Designing a nanobody against a Caballeronia DUF3331 protein

How can one binder cover greasy side chains and satisfy both kinds of charge around them? This site on a DUF3331 domain-containing protein from Caballeronia sets nonpolar Leu41, Pro62, Ala82 and Leu86 among acidic Glu55, Asp61 and Asp87 and several arginines, with His83 on a helix. Every structure and outcome here is computed, and none rests on a binding measurement.

Target sequence: MGPAANGHVSITIRERLTSRTASVSWSDSQLGCFAEQVWSLGRARVEDVCSISGEHIARGDPVFRPRKMRPPAINERSVIAAHHVLDAPLAE

Starting nanobody: EVQLVESGGGLVQAGGSLRLFCAASGFTFSSYSMAWLRQAPGKRREWVALIGSGGLTIYADSVKDRFTISRDNAKNTVSLQMNSLKPEDTAIYFCARLSSTEGPLWGQGTQVTVSS

Predicted structure:
């Protein structure tokens, strides 16, 4: 299993926590990593590219992104298309 | 060939209910996440509901608790039950197959019109 679309970013959906949140592992070879970070359902604010698959994301599309935190996470602008969360294995 | 055919649309009064159906063929239906989207005149396409291959669901905030997406893998169908309909729900509704390597594939759509 390799990175989806970006050679220095790796994202794994660990488990779906609720209907609107997921536990996600994120790492970037230059910026650092989160072994576990909560991402939440929202809508894309701008056109973007899915961090897992490289697929196009239109403004308004359902996405998951890191839940807001203080101070802001280094990956606060990262998004993935919502269907990746729905297709991920659930925790035991 | 891959086909998605939507049906069940029509004219309904505000507060009413309608059930949409999507018949899928030409692919392994049970392996794909499916969605309903809608597009009102002059507006951008928007996602309404998603359903994963394992049955987990996500809804847009505007339809949460009013709409229910479901799938029947034996019949290769996706349904959208729409309750408590509002005039702002008026749109062409599309069934879509989701793919990480391709954009969504959807059918011709079915018109839903909600009158006040």
């Amino acid at each position: 299993m390799g990175p989806a679309a970006n050679g220095h970013v790796s994202i794994t959906i660990r488990e779906r926590l609720t209907s609107r949140t997921a536990s996600v592992s994120w790492s970037d070879s230059q910026l650092g990593c989160f072994a576990e970070q909560v991402w939440s359902l929202g809508r894309a604010r701008v056109e973007d590219v899915c961090s897992i698959s490289g697929e196009h994301i239109a403004r308004g599309d359902p996405v998951f992104r890191p839940r807001k935190m203080r101070p802001p996470a280094i990956n606060e602008r990262s998004v993935i298309a919502a269907h990746h969360v729905l297709d991920a294995p659930l925790a035991e | 060939e891959v086909q998605l055919v939507e049906s069940g649309g029509g004219l309904v009064q505000a507060g009413g209910s309608l059930r949409l159906f999507c018949a899928a063929s030409g692919f392994t239906f049970s392996s794909y996440s499916m969605a309903w989207l809608r597009q009102a005149p002059g507006k951008r396409r928007e996602w309404v509901a998603l359903i994963g291959s394992g049955g987990l669901t996500i809804y847009a905030d505007s339809v949460k608790d009013r709409f229910t997406i479901s799938r029947d893998n034996a019949k290769n169908t996706v349904s959208l039950q729409m309750n408590s309909l509002k005039p702002e729900d008026t749109a062409i509704y599309f069934c879509a197959r989701l793919s990480s390597t391709e954009g969504p594939l959807w059918g011709q759509g079915t018109q839903v019109t909600v009158s006040s």

Numbering runs sequentially along each chain, without an antibody scheme. Each step alters the reference, the best design so far. Substitutions are always in the binder, whose binding loops are CDR1, CDR2 and CDR3.

Gly52 in CDR2 grazes target Leu86 and Asp87. Is any binding penalty predicted from Gly52Leu?

Result: Yes, a penalty. No reliable pose emerges, perhaps because there is no room for a side chain against the helix.

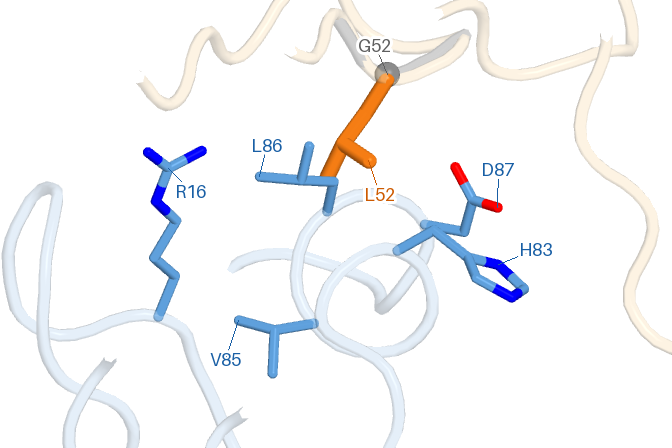
Gly52Leu laid onto the earlier pose near target Leu86 and Asp87, with the old residue gray, the new one orange and target residues blue. These views use one predicted model apiece and draw its polar contacts as dashes; some don't hold up in repeat predictions, and the text doesn't count them.

Does Gly52Asn, a polar replacement at that same light contact, make this a better binder?

Result: No, a worse one in the prediction. The pose is again uncertain, suggesting that size or backbone shape matters here more than polarity.

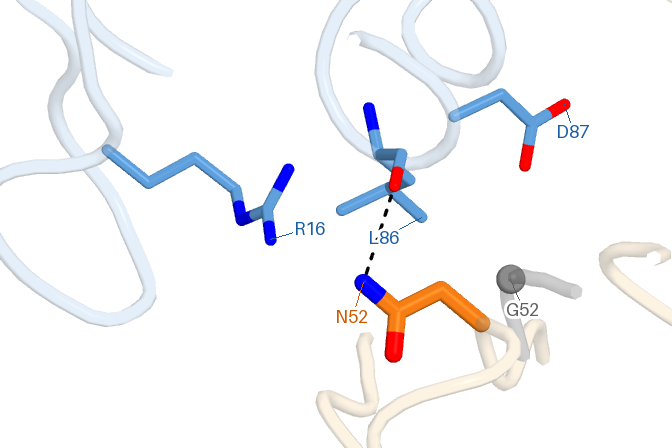
Gly52Asn with target Arg16, Leu86 and Asp87.

Thr57 in CDR2 makes a backbone hydrogen bond to target Arg16, while Ser100 in CDR3 brushes target Ser53, Glu55, His83 and His84. Is binding lower or higher after Thr57Tyr with Ser100Asn?

Result: Predicted to be lower. With no dependable pose, neither enlargement can be singled out.

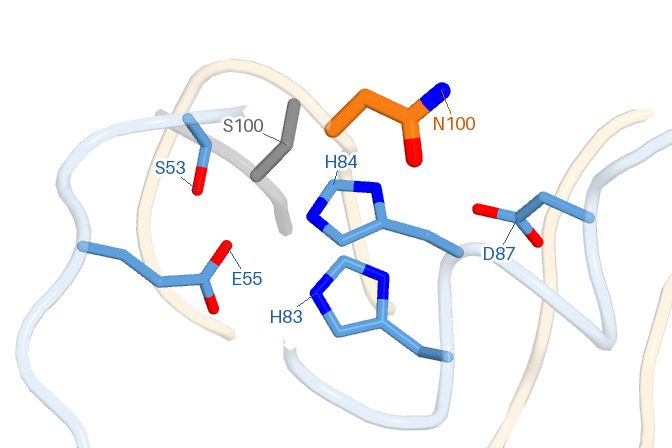
Ser100Asn with target Ser53, Glu55, His83 and His84.

Pro104 in CDR3 has no lasting target contact. Does Pro104Lys weaken or strengthen the association?

Result: It strengthens the modelled association, and the variant becomes the reference. Lys104 forms a salt bridge with target Asp61, and this pairing of opposite charges probably explains the gain. Binder Leu50 also shifts from target Pro62 to Ala82.

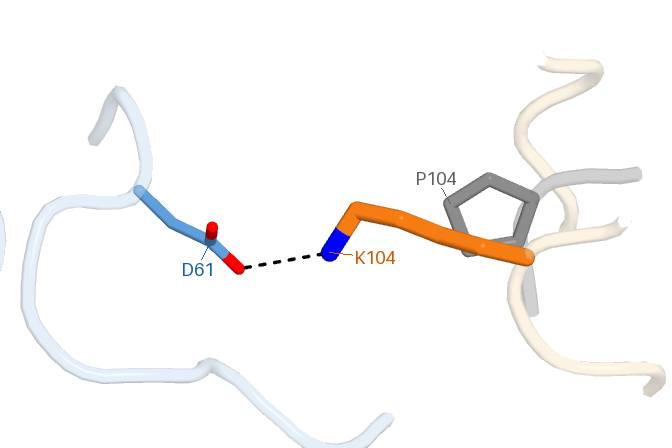
Pro104Lys with target Asp61.

Ser33 in CDR1 rests on target His83 and hydrogen-bonds to Asp87. Would Ser33Thr bind better or worse than the reference?

Result: Neither; it is predicted to be about the same, so serine stays. Threonine keeps the hydroxyl and these contacts, while binder Leu50 trades target Ala82 and His83 for Pro62.

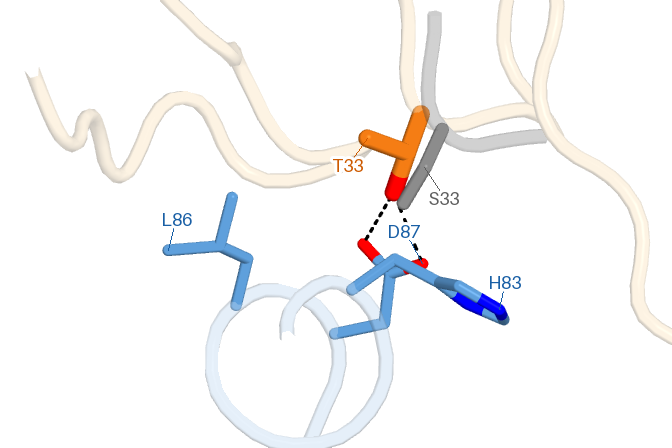
Ser33Thr with target His83, Leu86 and Asp87.

Ile58 in CDR2 lies against target Leu41 and Leu86. Hypothetically, would Ile58Val make binding worse or better?

Result: Neither, by prediction, and isoleucine stays. Valine reaches the same leucines, so the extra carbon seems dispensable. Binder Glu46 gains a salt bridge to target Arg43, and binder Ser100 a hydrogen bond to target Glu55, without net benefit.

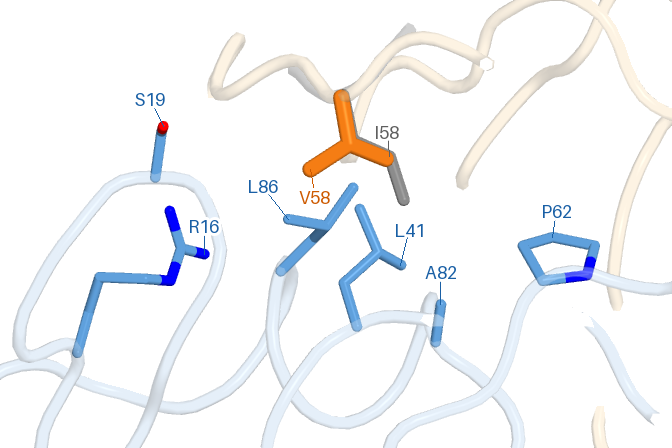
Ile58Val with target Leu41, Pro62 and Leu86.

Leu56 in CDR2 leans on target Arg16. Any binding penalty from Leu56Trp?

Result: Yes, a predicted penalty. Tryptophan touches target Arg16 and Leu90, while binder Leu50 leaves target Ala82 and His83 for Pro62. That shift cost nothing with Ser33Thr, so the contacts leave this loss unexplained.

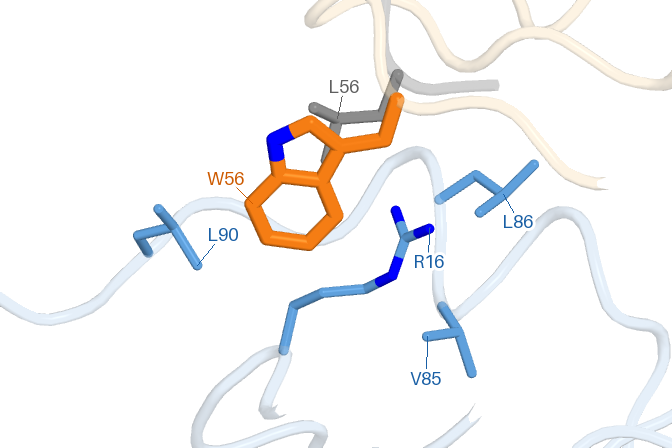
Leu56Trp with target Arg16, Leu86 and Leu90.

Ser33 contacts target His83 and Asp87, and Ser99 in CDR3 just reaches target Glu55. Does Ser33Thr with Ser99Glu make a better binder?

Result: No, a much worse one in the model, with no trustworthy pose. Ser33Thr alone is neutral, so suspicion falls on Glu99, whose negative charge may repel target Glu55.

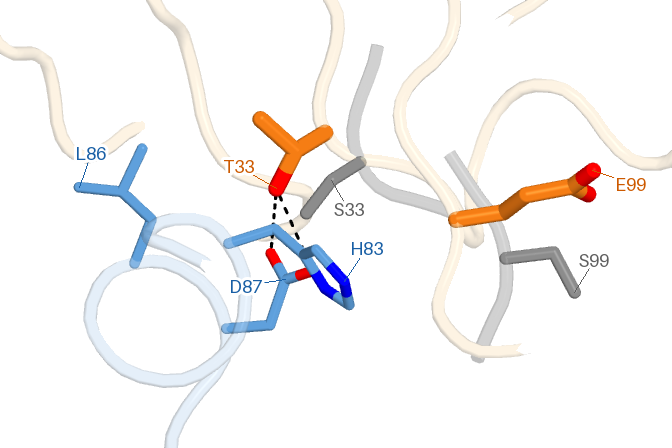
The Ser33Thr and Ser99Glu variant with target His83, Leu86 and Asp87.

Is binding lower or higher after Ser99Gly, which removes the side chain skimming target Glu55?

Result: Neither; the prediction is essentially unchanged, and serine stays. Glycine lightly touches target Glu55 and His83, so the hydroxyl apparently contributes little.

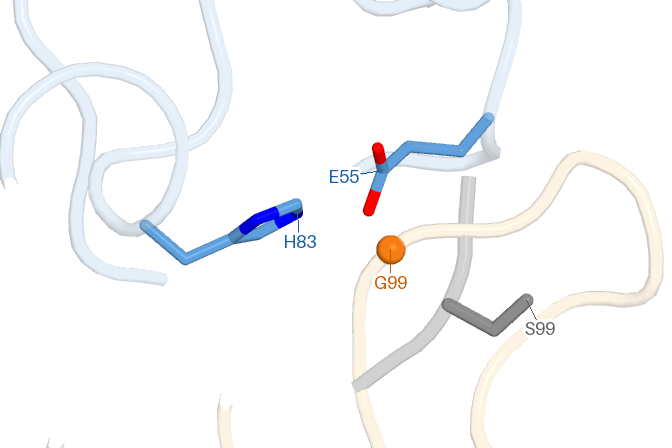
Ser99Gly with target Glu55 and His83.

Lys104 forms the salt bridge with target Asp61. Does Lys104Gly weaken or strengthen the association?

Result: It greatly weakens the computed association, leaving the pose unresolved. Losing the charge probably hurts, but the starting design docks with proline here, so glycine may also make the loop too flexible.

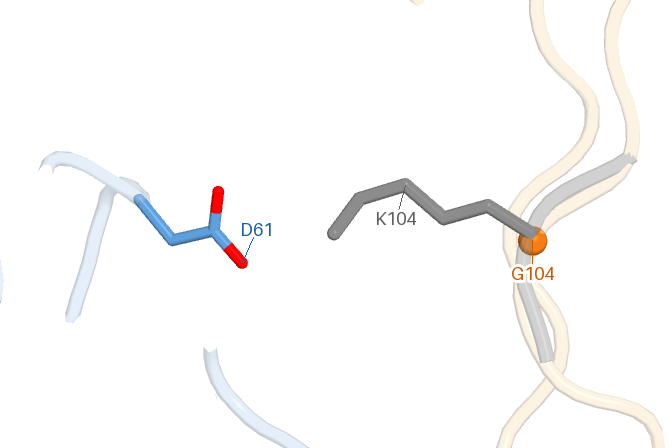
Lys104Gly laid onto the earlier pose beside target Asp61.

Gly54 in CDR2 only grazes target Asp87, and Leu98 in CDR3 sits on target His83. Would Gly54Tyr with Leu98Val bind better or worse than the reference?

Result: Better, as modelled, and both substitutions enter the new reference. Tyr54 lies against target Asp87, and Val98 keeps the His83 contact. Binder Leu56 gains target Leu86, and binder Ser100 hydrogen-bonds to target Glu55. Fuller coverage of the helix may help, but neither substitution can be credited alone.

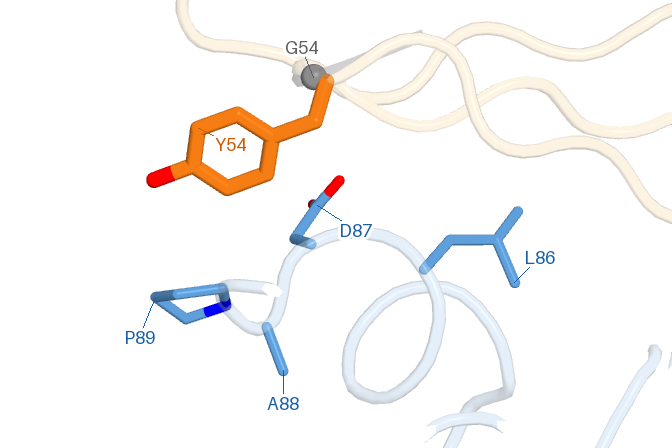
Gly54Tyr with target Leu86, Asp87, Ala88 and Pro89.

Leu56 now touches target Arg16 and Leu86, while Ser100 rests against and hydrogen-bonds to target Glu55. Hypothetically, would Leu56Glu with Ser100Tyr make binding worse or better?

Result: Far worse, by prediction. Glu56 gains a salt bridge to target Arg16 and touches Leu90, but loses Leu86. Tyr100 spreads over target Ser53, Glu55, His83 and His84 without the hydrogen bond. Either loss, or the cost of shielding charged groups from water, could outweigh the new contacts.

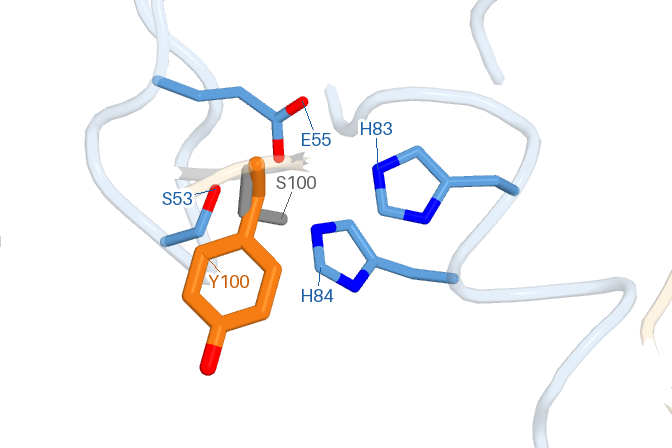
Ser100Tyr with target Ser53, Glu55, His83 and His84.

Leu50 in CDR2 nestles against target Ala82, His83 and Leu86. Any binding penalty from Leu50Ile?

Result: Yes, a large predicted penalty. Isoleucine retains only target Leu86. Binder Leu56 loses that leucine, and binder Asp61 loses its salt bridge to target Arg20, though binder Trp47 gains a hydrogen bond to the backbone of target Gly60. Branching closer to the backbone probably fits the helix poorly and shifts the whole interface.

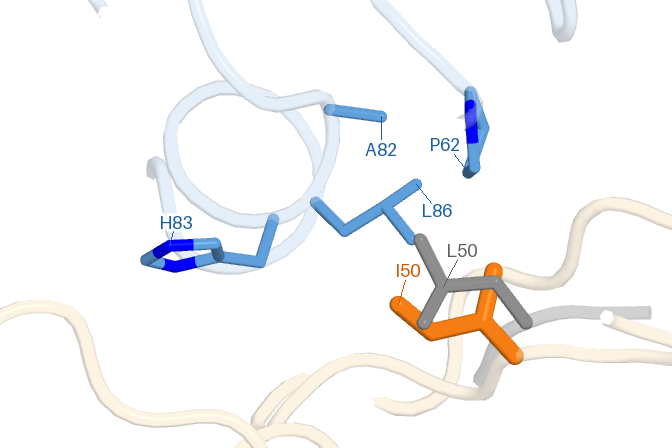
Leu50Ile with target Pro62, Ala82, His83 and Leu86.

In CDR2, Ile51 scarcely meets target Leu86, and Tyr54 covers target Asp87. Does Ile51Tyr with Tyr54Phe make a better binder?

Result: No, it is expected to be far worse. Tyr51 makes no stable target contact, while Phe54 touches target Asp87, Ala88 and Pro89. Tyr51 may disturb the loop's own packing, or the hydroxyl at 54 may matter; this step cannot separate them.

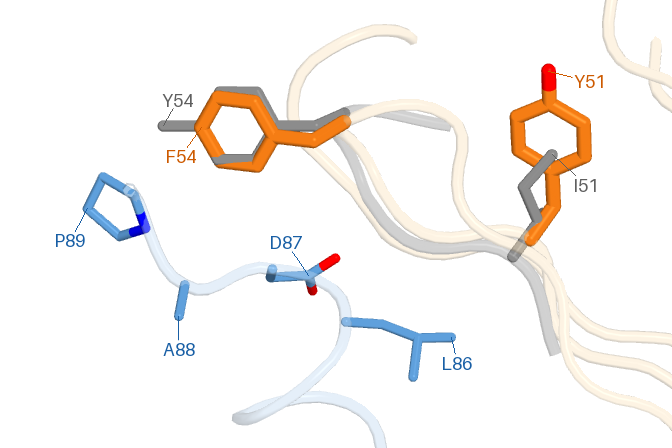
Tyr54Phe and Ile51Tyr with target Leu86, Asp87, Ala88 and Pro89.

Gly52 still lies at the edge of target Leu86 and Asp87. Is binding lower or higher after Gly52Asp?

Result: Much lower in the prediction, with no credible pose. As with leucine and asparagine, crowding is plausible, and repulsion from target Asp87 may add to it.

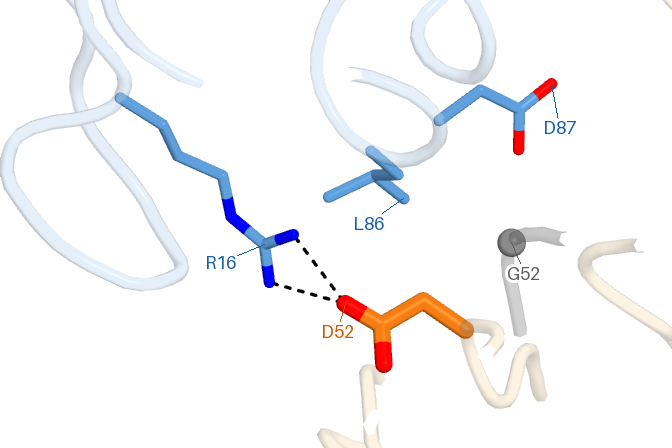
Gly52Asp with target Arg16, Leu86 and Asp87.

Ser33 hydrogen-bonds to target Asp87. Does Ser33His weaken or strengthen the association?

Result: It weakens the predicted association. Histidine keeps the bond and presses on target His83, Leu86 and Asp87, but binder Ser53 and Tyr54 lose their hold on Asp87. The ring seems to displace useful neighbours.

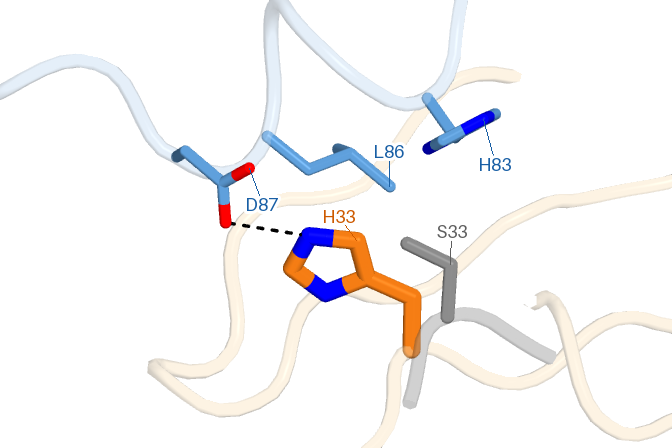
Ser33His with target His83, Leu86 and Asp87.

Binder Ser53 in CDR2 hydrogen-bonds to target Asp87 through its backbone and side chain. Would Ser53Lys bind better or worse than the reference?

Result: Better, in the computation, and it becomes the reference. Lysine keeps the backbone bond and lies along target Asp87 in place of the side-chain bond. Its positive charge may suit the acid, although no salt bridge appears.

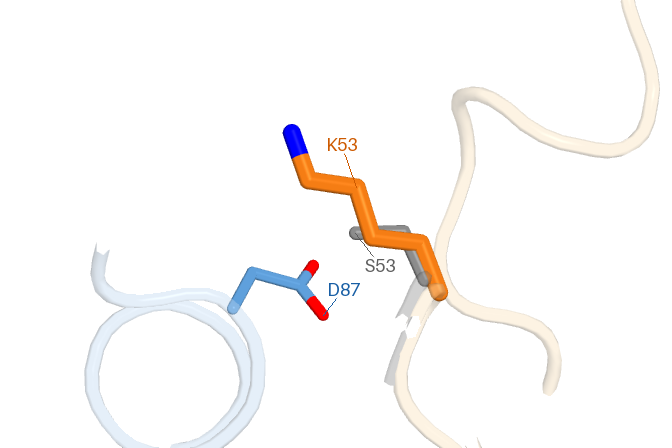
Ser53Lys with target Asp87.

The best design overall carries Ser53Lys, Gly54Tyr, Leu98Val and Pro104Lys. It is predicted to bind far better than the start, with moderate confidence in its interface.

Final nanobody: EVQLVESGGGLVQAGGSLRLFCAASGFTFSSYSMAWLRQAPGKRREWVALIGKYGLTIYADSVKDRFTISRDNAKNTVSLQMNSLKPEDTAIYFCARVSSTEGKLWGQGTQVTVSS

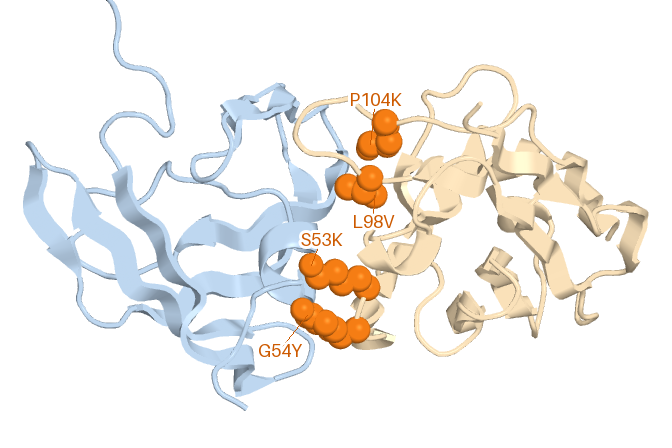
The final complex, with the target pale blue, the binder pale orange and side chains that differ from the start as orange spheres.

What does this target want from a binder? The predictions favor a close nonpolar fit: leucine at binder position 50 against target Ala82, His83 and Leu86, leucine at 56 beside target Arg16 and Leu86, and isoleucine or valine at 58 against target Leu41 and Leu86. Around target Asp87, they favor a small hydroxyl side chain at 33, glycine at 52 and lysine at 53. Tyr54 on that acid and Val98 on target His83 are supported only as a pair.

They also favor complementary charge, especially binder Lys104 facing target Asp61. The best model pairs binder Glu46 and Asp61 with target Arg43 and Arg20, and binder Ser100 with target Glu55. They argue against the side chains tried at 52, isoleucine at 50, histidine at 33, tryptophan at 56, glycine at 104 and, less certainly, an acid at 99 or larger residues at 100.